Engineer: The target is the TIGR03067 domain-containing protein from a Planctomycetales bacterium.
Target sequence: MLQGSWTLVSGEQDGVEIPAADLDEYHLTITGNRHLVQWAGAVLEGTHTIDESQTPIAIDSADSVGPFEGMSLKGIVELDGNQLNICFAAPGQPRPTEFTTRDNKATVLHRWKRQDQ
Starting nanobody, numbered straight along the chain: QVQLQESGGGLVEAGGSLRLSCLGSGLFDELVIVGWFRQAPGKEREFVASIRLRTGTTNYADSVKGRFTISRDNAKNTVYLQMSSLKPEDTAVYYCAGLDENYRQVWGQGTQVTVSS

The two are predicted to dock like this:
């Protein structure tokens, strides 16, 4: 179950690890099919759908605000207890098949740990 | 690939004004939000202001409300921070940063602002 508050503990963009200092800028809250992302004091909201029949599990996310409002981000998720890994391709790009950004430009991988409170 | 470059920093007397510019290159139109952040020596980086590029919606840290104005010129791929009524505590390196639709971030190199009494 994806519900809860999550802090970013690692990630990569374009095959390059996100610097540790930049991880503190991200916070994620999931309630039902809605998500709220906090980035350095800014708040972004969206909705998502999960397809557990896929391997890896598929996620489609739609932003409620932005230049691509109404477009879906295609991604994959895996949840292992209190660890949540999410990999998204940019809008219009194919869904990732692996939790890596090495072979796909404009792909992001975020690894989250559930926040206790 | 988006790149951000700040300019306009410098030395200014308390009560004075400066205008910072954040010039984007590459795929600037893929950014959803651009913000200004600052870091004083020995302190953590803090949020200053942000603007959603499509709508112009702004957000400000309480410490700068009424003194700083963030604005955009999408035709020039540029975001501005107009700083007025500057105080010595506004002294910091100011960073421009952006977030795209799949939550990837990009940071500029920073520009020094020094406010003397």
């Amino acid at each position: 179950m994806l519900q809860g508050s999550w802090t970013l503990v690692s990630g990569e963009q374009d095959g390059v690890e996100i610097p540790a200092a930049d991880l503190d800028e991200y916070h994620l809250t999931i309630t039902g099919n809605r998500h709220l992302v906090q980035w350095a004091g800014a708040v972004l909201e969206g909705t998502h759908t999960i397809d557990e029949s896929q391997t890896p599990i598929a996620i489609d996310s739609a932003d409620s605000v932005g230049p691509f409002e109404g477009m879906s981000l295609k991604g994959i998720v895996e949840l292992d207890g209190n660890q949540l890994n999410i990999c998204f391709a940019a809008p219009g790009q194919p869904r990732p098949t692996e939790f890596t950004t090495r072979d796909n430009k404009a792909t992001v991988l975020h690894r989250w740990k559930r926040q206790d409170q | 690939q988006v790149q951000l470059q700040e300019s306009g920093g410098g030395l200014v007397e308390a009560g004075g004004s400066l205008r910072l510019s954040c010039l984007g290159s590459g795929l600037f139109d893929e950014l959803v939000i651009v913000g200004w952040f600052r870091q004083a020596p020995g302190k953590e980086r803090e949020f200053v202001a942000s603007i959603r590029l499509r709508t112009g919606t702004t957000n400000y840290a309480d410490s700068v409300k009424g003194r700083f104005t963030i604005s955009r010129d999408n035709a020039k791929n540029t975001v501005y921070l107009q700083m007025s009524s500057l105080k010595p505590e506004d002294t910091a390196v100011y960073y421009c940063a952006g977030l795209d639709e799949n939550y990837r971030q990009v940071w500029g190199q920073g520009t020094q602002v020094t406010v003397s009494s």
Every structure and every effect on binding discussed here comes from a prediction model, not from a laboratory test. To begin: does binding rise with A97I/E101F, both in CDR3?

Analyst: No, it is predicted to fall. In the baseline, A97 packs against the target's W39 and E101 against its P91. With both mutations in place, the model can't settle on a trustworthy placement for either side chain. Both replacements are much bulkier, so crowding is a plausible cause, but the pair doesn't show which one does the harm. The starting design stays the baseline.

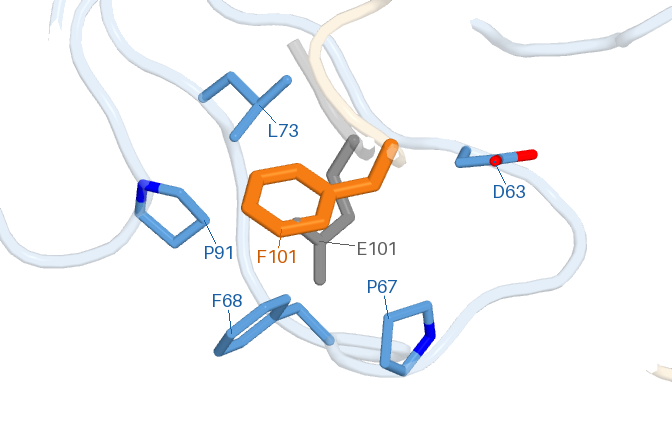
E101F in close-up, with the old side chain in gray, the new one in orange and target residues D63, P67, F68, L73 and P91 in blue. Throughout, dashed lines are the polar contacts of just the one model drawn; the description keeps to bonds found in a majority of the models.

Engineer: Does the L31I variant, changed in CDR1, hold on to the target more tightly?

Analyst: Seemingly not; its predicted grip stays similar. L31 has no lasting contact with the target, and neither does I31. The two side chains are also equally greasy and equal in size, so a flat result is unsurprising. One small contact disappears elsewhere, between the binder's F47 and the target's G41. The baseline is unchanged.

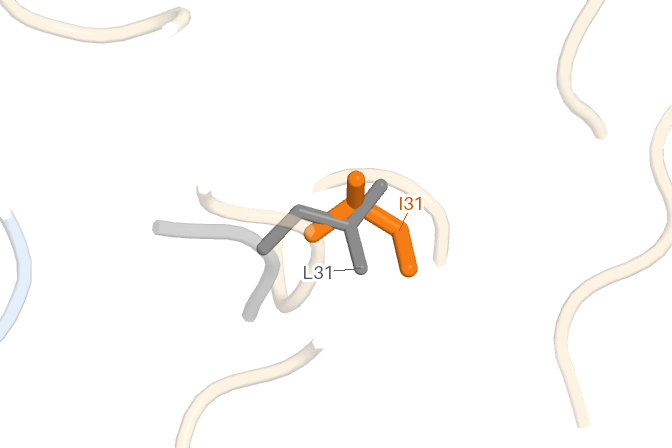
L31I in close-up, with no target residue near enough to be drawn.

Engineer: Would the R52K variant, in CDR2, bind weaker than the baseline, or stronger?

Analyst: Stronger, most likely, going by the prediction. R52's side chain hydrogen-bonds to the backbone of the target's V43, and K52 does the same. Both side chains are long and positively charged, so the listed contacts don't explain the gain. K52 joins the baseline.

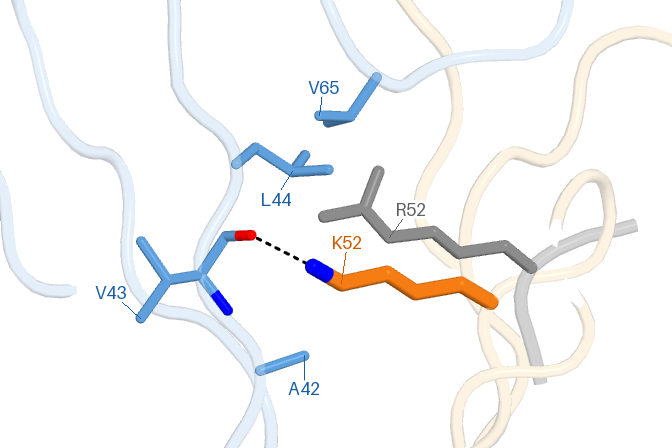
R52K in close-up, with target residues A42, V43, L44 and V65.

Engineer: How would Q105N, near the end of CDR3, change the interaction?

Analyst: It is predicted to strengthen it. Q105 makes a hydrogen bond to target Q13 through its own backbone, and N105 keeps that. The side chain changes partners: Q105 bonds to W39 and to the backbone of D22, while N105 bonds to Y26 instead. Binder W107 also loses its packing on target E25. That is fewer contacts for a better result, so perhaps the shorter amide simply fits this spot better. N105 is carried forward.

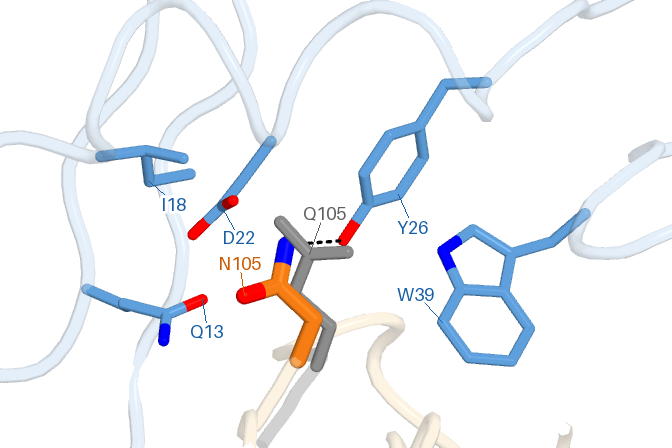
Q105N in close-up, with target residues Q13, I18, D22, Y26 and W39.

Engineer: Suppose someone swapped in A97G/L99Y, again in CDR3. Would that be an upgrade?

Analyst: No, a downgrade, and a large one by prediction. In the baseline A97 packs on target W39, and L99 on Y26 and W39. Neither G97 nor Y99 gets a placement the model trusts. Glycine gives up A97's small greasy contact, while tyrosine brings a bulkier ring with a polar end; either could hurt, and the pair can't separate them. The baseline stands.

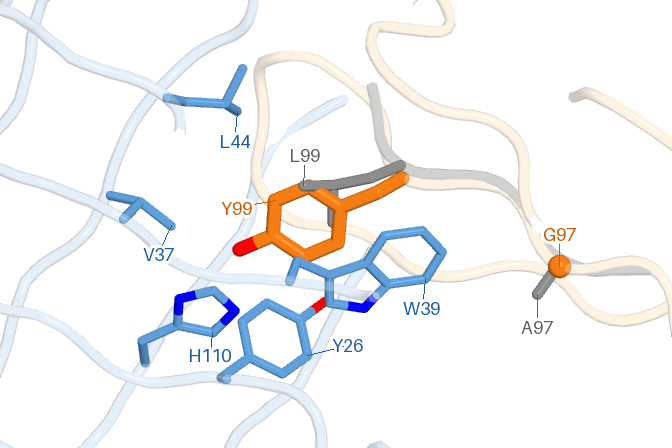
L99Y and A97G laid onto the earlier design's pose, with target residues Y26, V37, W39, L44 and H110.

Engineer: Does binding rise with S50Q, at the start of CDR2?

Analyst: No, it is predicted to fall sharply. S50 is small and polar: its side chain hydrogen-bonds to the backbone of the target's A40 and packs against that same residue. Q50 has no dependable modelled position. Glutamine is polar too, so its extra length is the likelier problem. S50 remains.

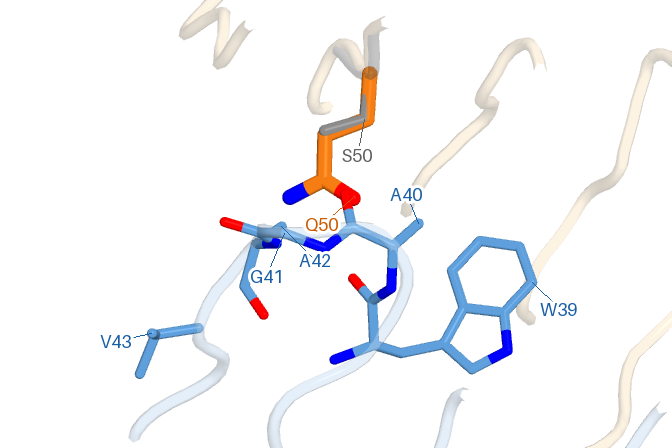
S50Q laid onto the earlier design's pose, with target residues W39, A40, G41, A42 and V43.

Engineer: Does the R104F variant, in CDR3, hold on more tightly?

Analyst: Seemingly not; its predicted grip loosens badly. R104 forms a salt bridge with the target's D14 and packs on Q13, A106 and V108. Phenylalanine could still offer greasy packing, but it has no charge to pair with D14, which probably accounts for much of the loss. The model finds no convincing arrangement for F104, and R104 stays.

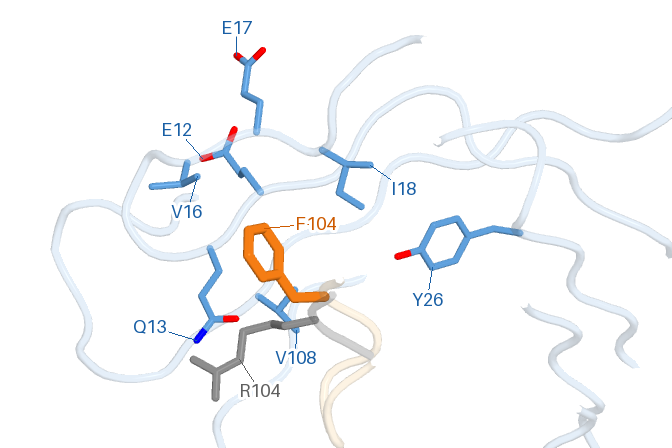
R104F in close-up, with target residues E12, Q13, V16, E17, I18, Y26 and V108.

Engineer: Back to position 105. Would the N105P variant bind weaker than the baseline, or stronger?

Analyst: Weaker, most likely, and by a wide margin in the prediction. N105 joins target Q13 through its backbone and target Y26 through its side chain. Proline is rigid and has no polar side chain, so it can't replace the bond to Y26. P105's placement is too uncertain to read any contacts from. N105 is kept.

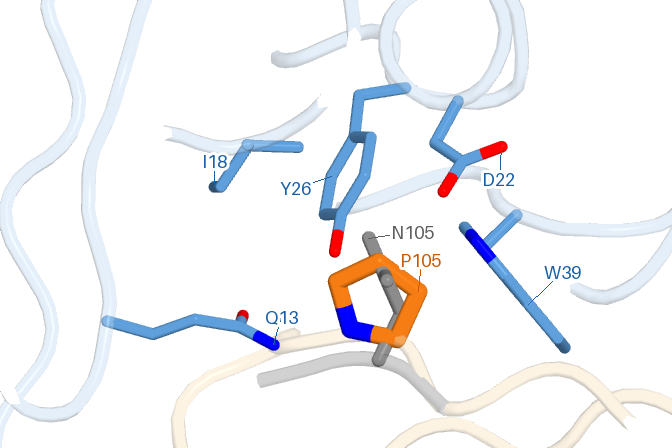
N105P laid onto the earlier design's pose, with target residues Q13, I18, D22, Y26 and W39.

Engineer: How would I33Y, in CDR1, change the interaction?

Analyst: It is predicted to weaken it severely. I33 sits against a greasy patch of the target, packing on W39, A42 and L44. Tyrosine is larger and carries a polar hydroxyl, which may suit that patch poorly. The model offers no reliable pose for Y33. The baseline doesn't move.

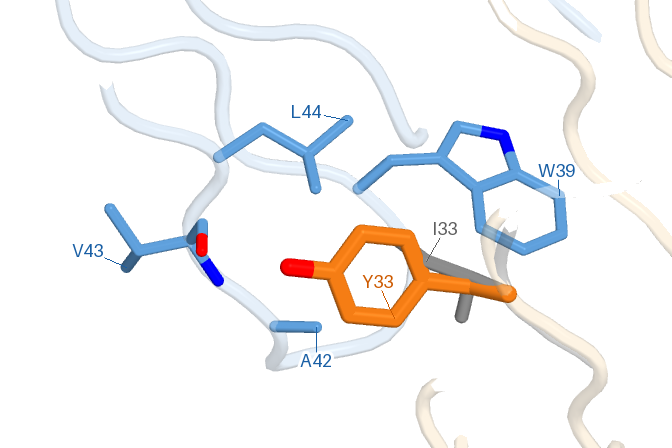
I33Y laid onto the earlier design's pose, with target residues W39, A42, V43 and L44.

Engineer: Suppose someone swapped in R54E/G98N, one mutation in CDR2 and one in CDR3. An upgrade?

Analyst: No, a steep downgrade by prediction. R54 packs on the target's G66 and P67, and G98 only grazes W39. Neither new side chain is placed with confidence. R54E reverses a charge close to the target's acidic E69, so repulsion is possible, but G98N could equally be responsible. Both mutations are dropped.

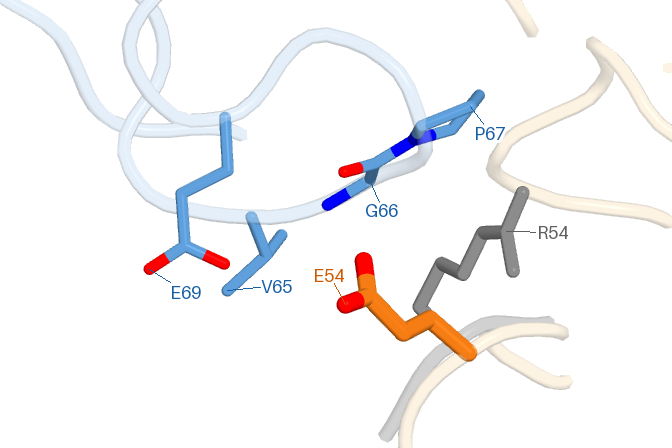
R54E laid onto the earlier design's pose, with target residues V65, G66, P67 and E69.

Engineer: Does binding rise with E30Q/G98P, in CDR1 and CDR3?

Analyst: No, the prediction is a steep fall. E30 has only a glancing contact with target P67 and F68, and G98 a similar one with W39. With so little to lose at either site, the contacts don't explain the size of the drop. Proline's rigidity in the CDR3 loop is one candidate, though the pair leaves that open. The model can't place Q30 or P98 reliably, and the baseline holds.

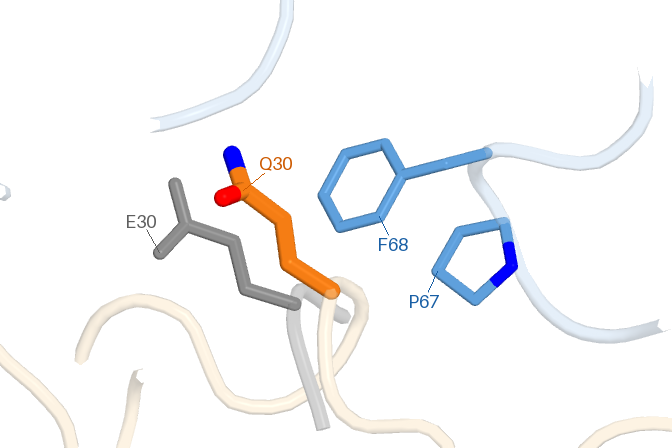
E30Q laid onto the earlier design's pose, with target residues P67 and F68.

Engineer: Does the D29S/E101Q variant, also split between CDR1 and CDR3, hold on more tightly?

Analyst: Seemingly yes, in the model. D29 merely brushes target P67, and S29 has no steady contact. E101 packs on F68 and hydrogen-bonds to its backbone; Q101 gives up that bond but packs on both F68 and P91. Each mutation removes a negative charge, which may suit this mostly uncharged patch, but their shares of the gain are unknown. Both enter the baseline.

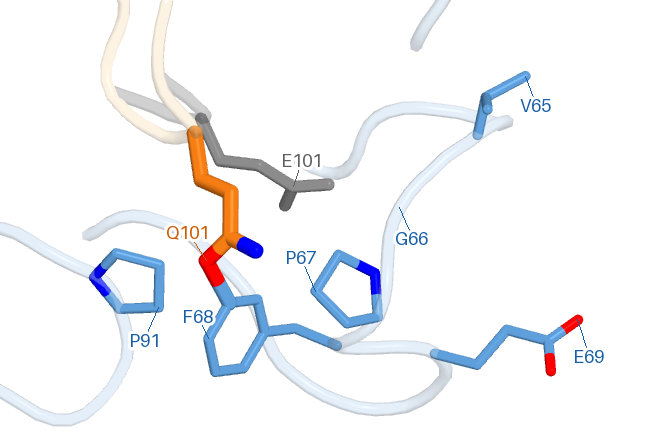
E101Q in close-up, with target residues V65, G66, P67, F68, E69 and P91.

Engineer: Would the Q101V/N105R variant, with both mutations in CDR3, bind weaker than that baseline, or stronger?

Analyst: Weaker, most likely, and far weaker by prediction. V101 keeps P91 but loses F68. R105 keeps the backbone bond to target Q13 and gains a side-chain bond to the backbone of D22, yet loses N105's bond to Y26. The whole pose shifts, costing contacts elsewhere: I33 with target A42, F37 with E25, and N102 with A89. Arginine's bulk may force that shift, but Q101V came along with it. Neither is kept.

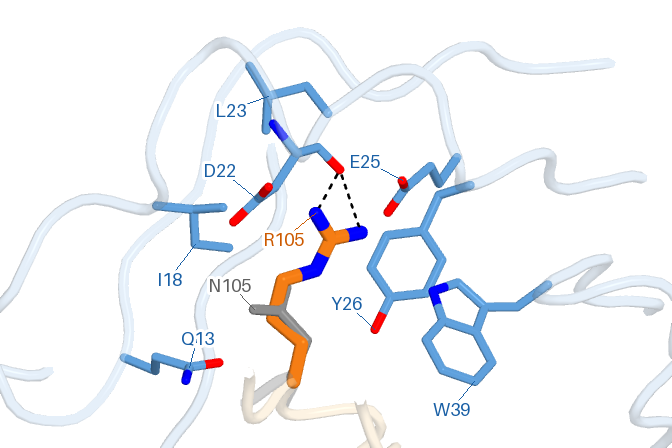
N105R in close-up, with target residues Q13, I18, D22, L23, E25, Y26 and W39.

Engineer: How would K52I/T55D, both in CDR2, change the interaction?

Analyst: It is predicted to strengthen it. K52's hydrogen bond to the backbone of target V43 goes, and I52 packs on A42 instead. A greasy side chain plausibly suits that small nonpolar neighbor. Position 55 has no steady contact before or after, so the contacts give T55D no visible role, though they can't rule one out. Both mutations go into the baseline.

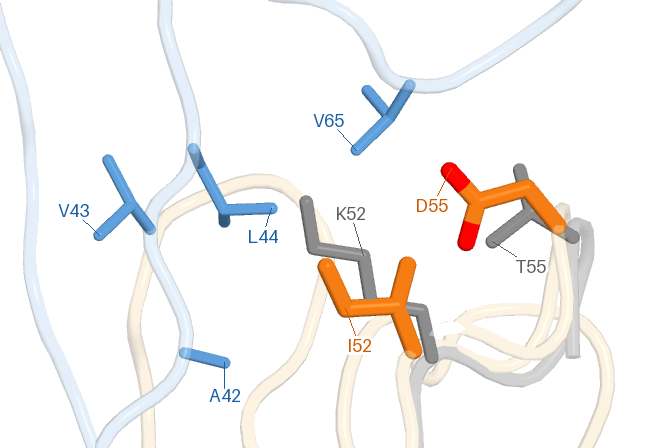
K52I and T55D in close-up, with target residues A42, V43, L44 and V65.

Engineer: Suppose someone swapped in I52L/G98R. Would that be an upgrade?

Analyst: No, a downgrade, again a large one in the prediction. I52 packs on target A42, while G98 barely meets W39. Leucine is as greasy as isoleucine and the same size, whereas G98R puts a long charged side chain where there was none. That makes G98R the easier suspect, but nothing here isolates it. Neither new residue is confidently placed, so I52 and G98 stay.

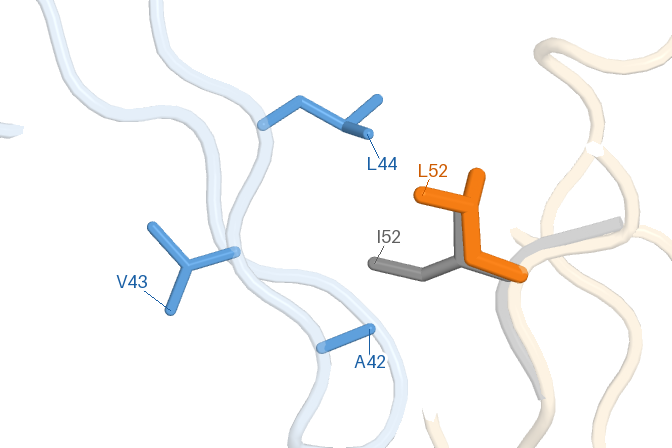
I52L laid onto the earlier design's pose, with target residues A42, V43 and L44.

Engineer: Does binding rise with S50G?

Analyst: No, it is predicted to fall, plainly though not drastically. S50's side chain bonds to the backbone of target A40 and packs on that residue; G50 just skims it. Glycine has no side chain to make the bond, which probably explains the loss. S50 stays.

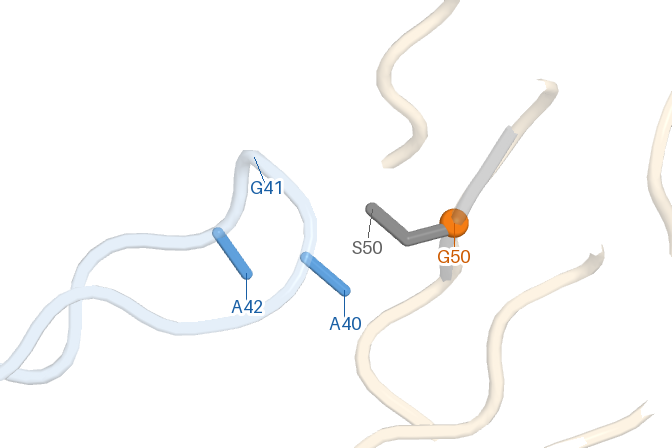
S50G in close-up, with target residues A40, G41 and A42.

Engineer: Which design is the overall best, then?

Analyst: The baseline as it now stands, with D29S, R52I (reached by way of lysine), T55D, E101Q and N105 in place of Q105. It is predicted to bind far more strongly than the start, through an interface modelled with confidence.
Final design: QVQLQESGGGLVEAGGSLRLSCLGSGLFSELVIVGWFRQAPGKEREFVASIILRDGTTNYADSVKGRFTISRDNAKNTVYLQMSSLKPEDTAVYYCAGLDQNYRNVWGQGTQVTVSS

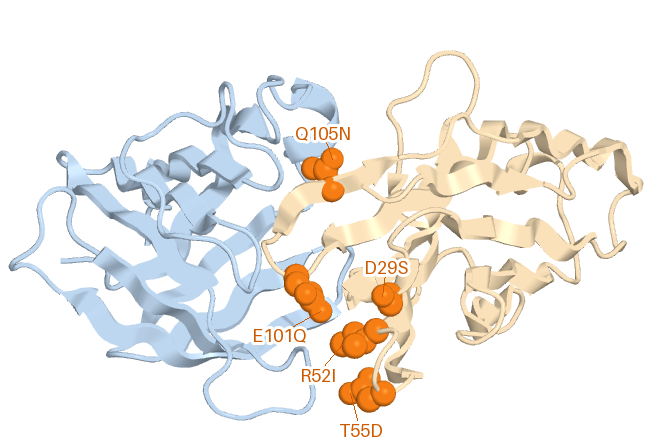
The whole final complex, target in pale blue and binder in pale orange, with the side chains that differ from the start as orange spheres.

Engineer: What does this target want from a binder?

Analyst: The predictions favor a greasy center with polar contacts around it. At the center, I33, A97 and L99 meet target W39. I33 should stay greasy and no bulkier, since tyrosine alone fails there. A97 and L99 look best left alone, though their mutations were only tried in pairs.

Around that, position 50 wants a small hydroxyl side chain: both glutamine and glycine do worse on their own. R104 needs its positive charge for target D14. Position 105 favors a short amide: asparagine beats glutamine, proline fails, and arginine fails alongside Q101V. At 52, lysine beats arginine, and isoleucine does better still, though it arrived with T55D. At 101, uncharged glutamine looks better than glutamate, with D29S sharing the credit.

Some contacts were never challenged but persist in the final model: N102 and Y103 bond to the target, as does R45, which pairs with D22. They are sensible to keep.

What to avoid is bulk beside W39, proline at 105, and the loss of R104's charge. More tentatively, leave G98 alone, since asparagine, proline and arginine all appear there in failing pairs, and don't reverse the charge at R54. Position 31, which touches nothing, seems free to vary at least between leucine and isoleucine.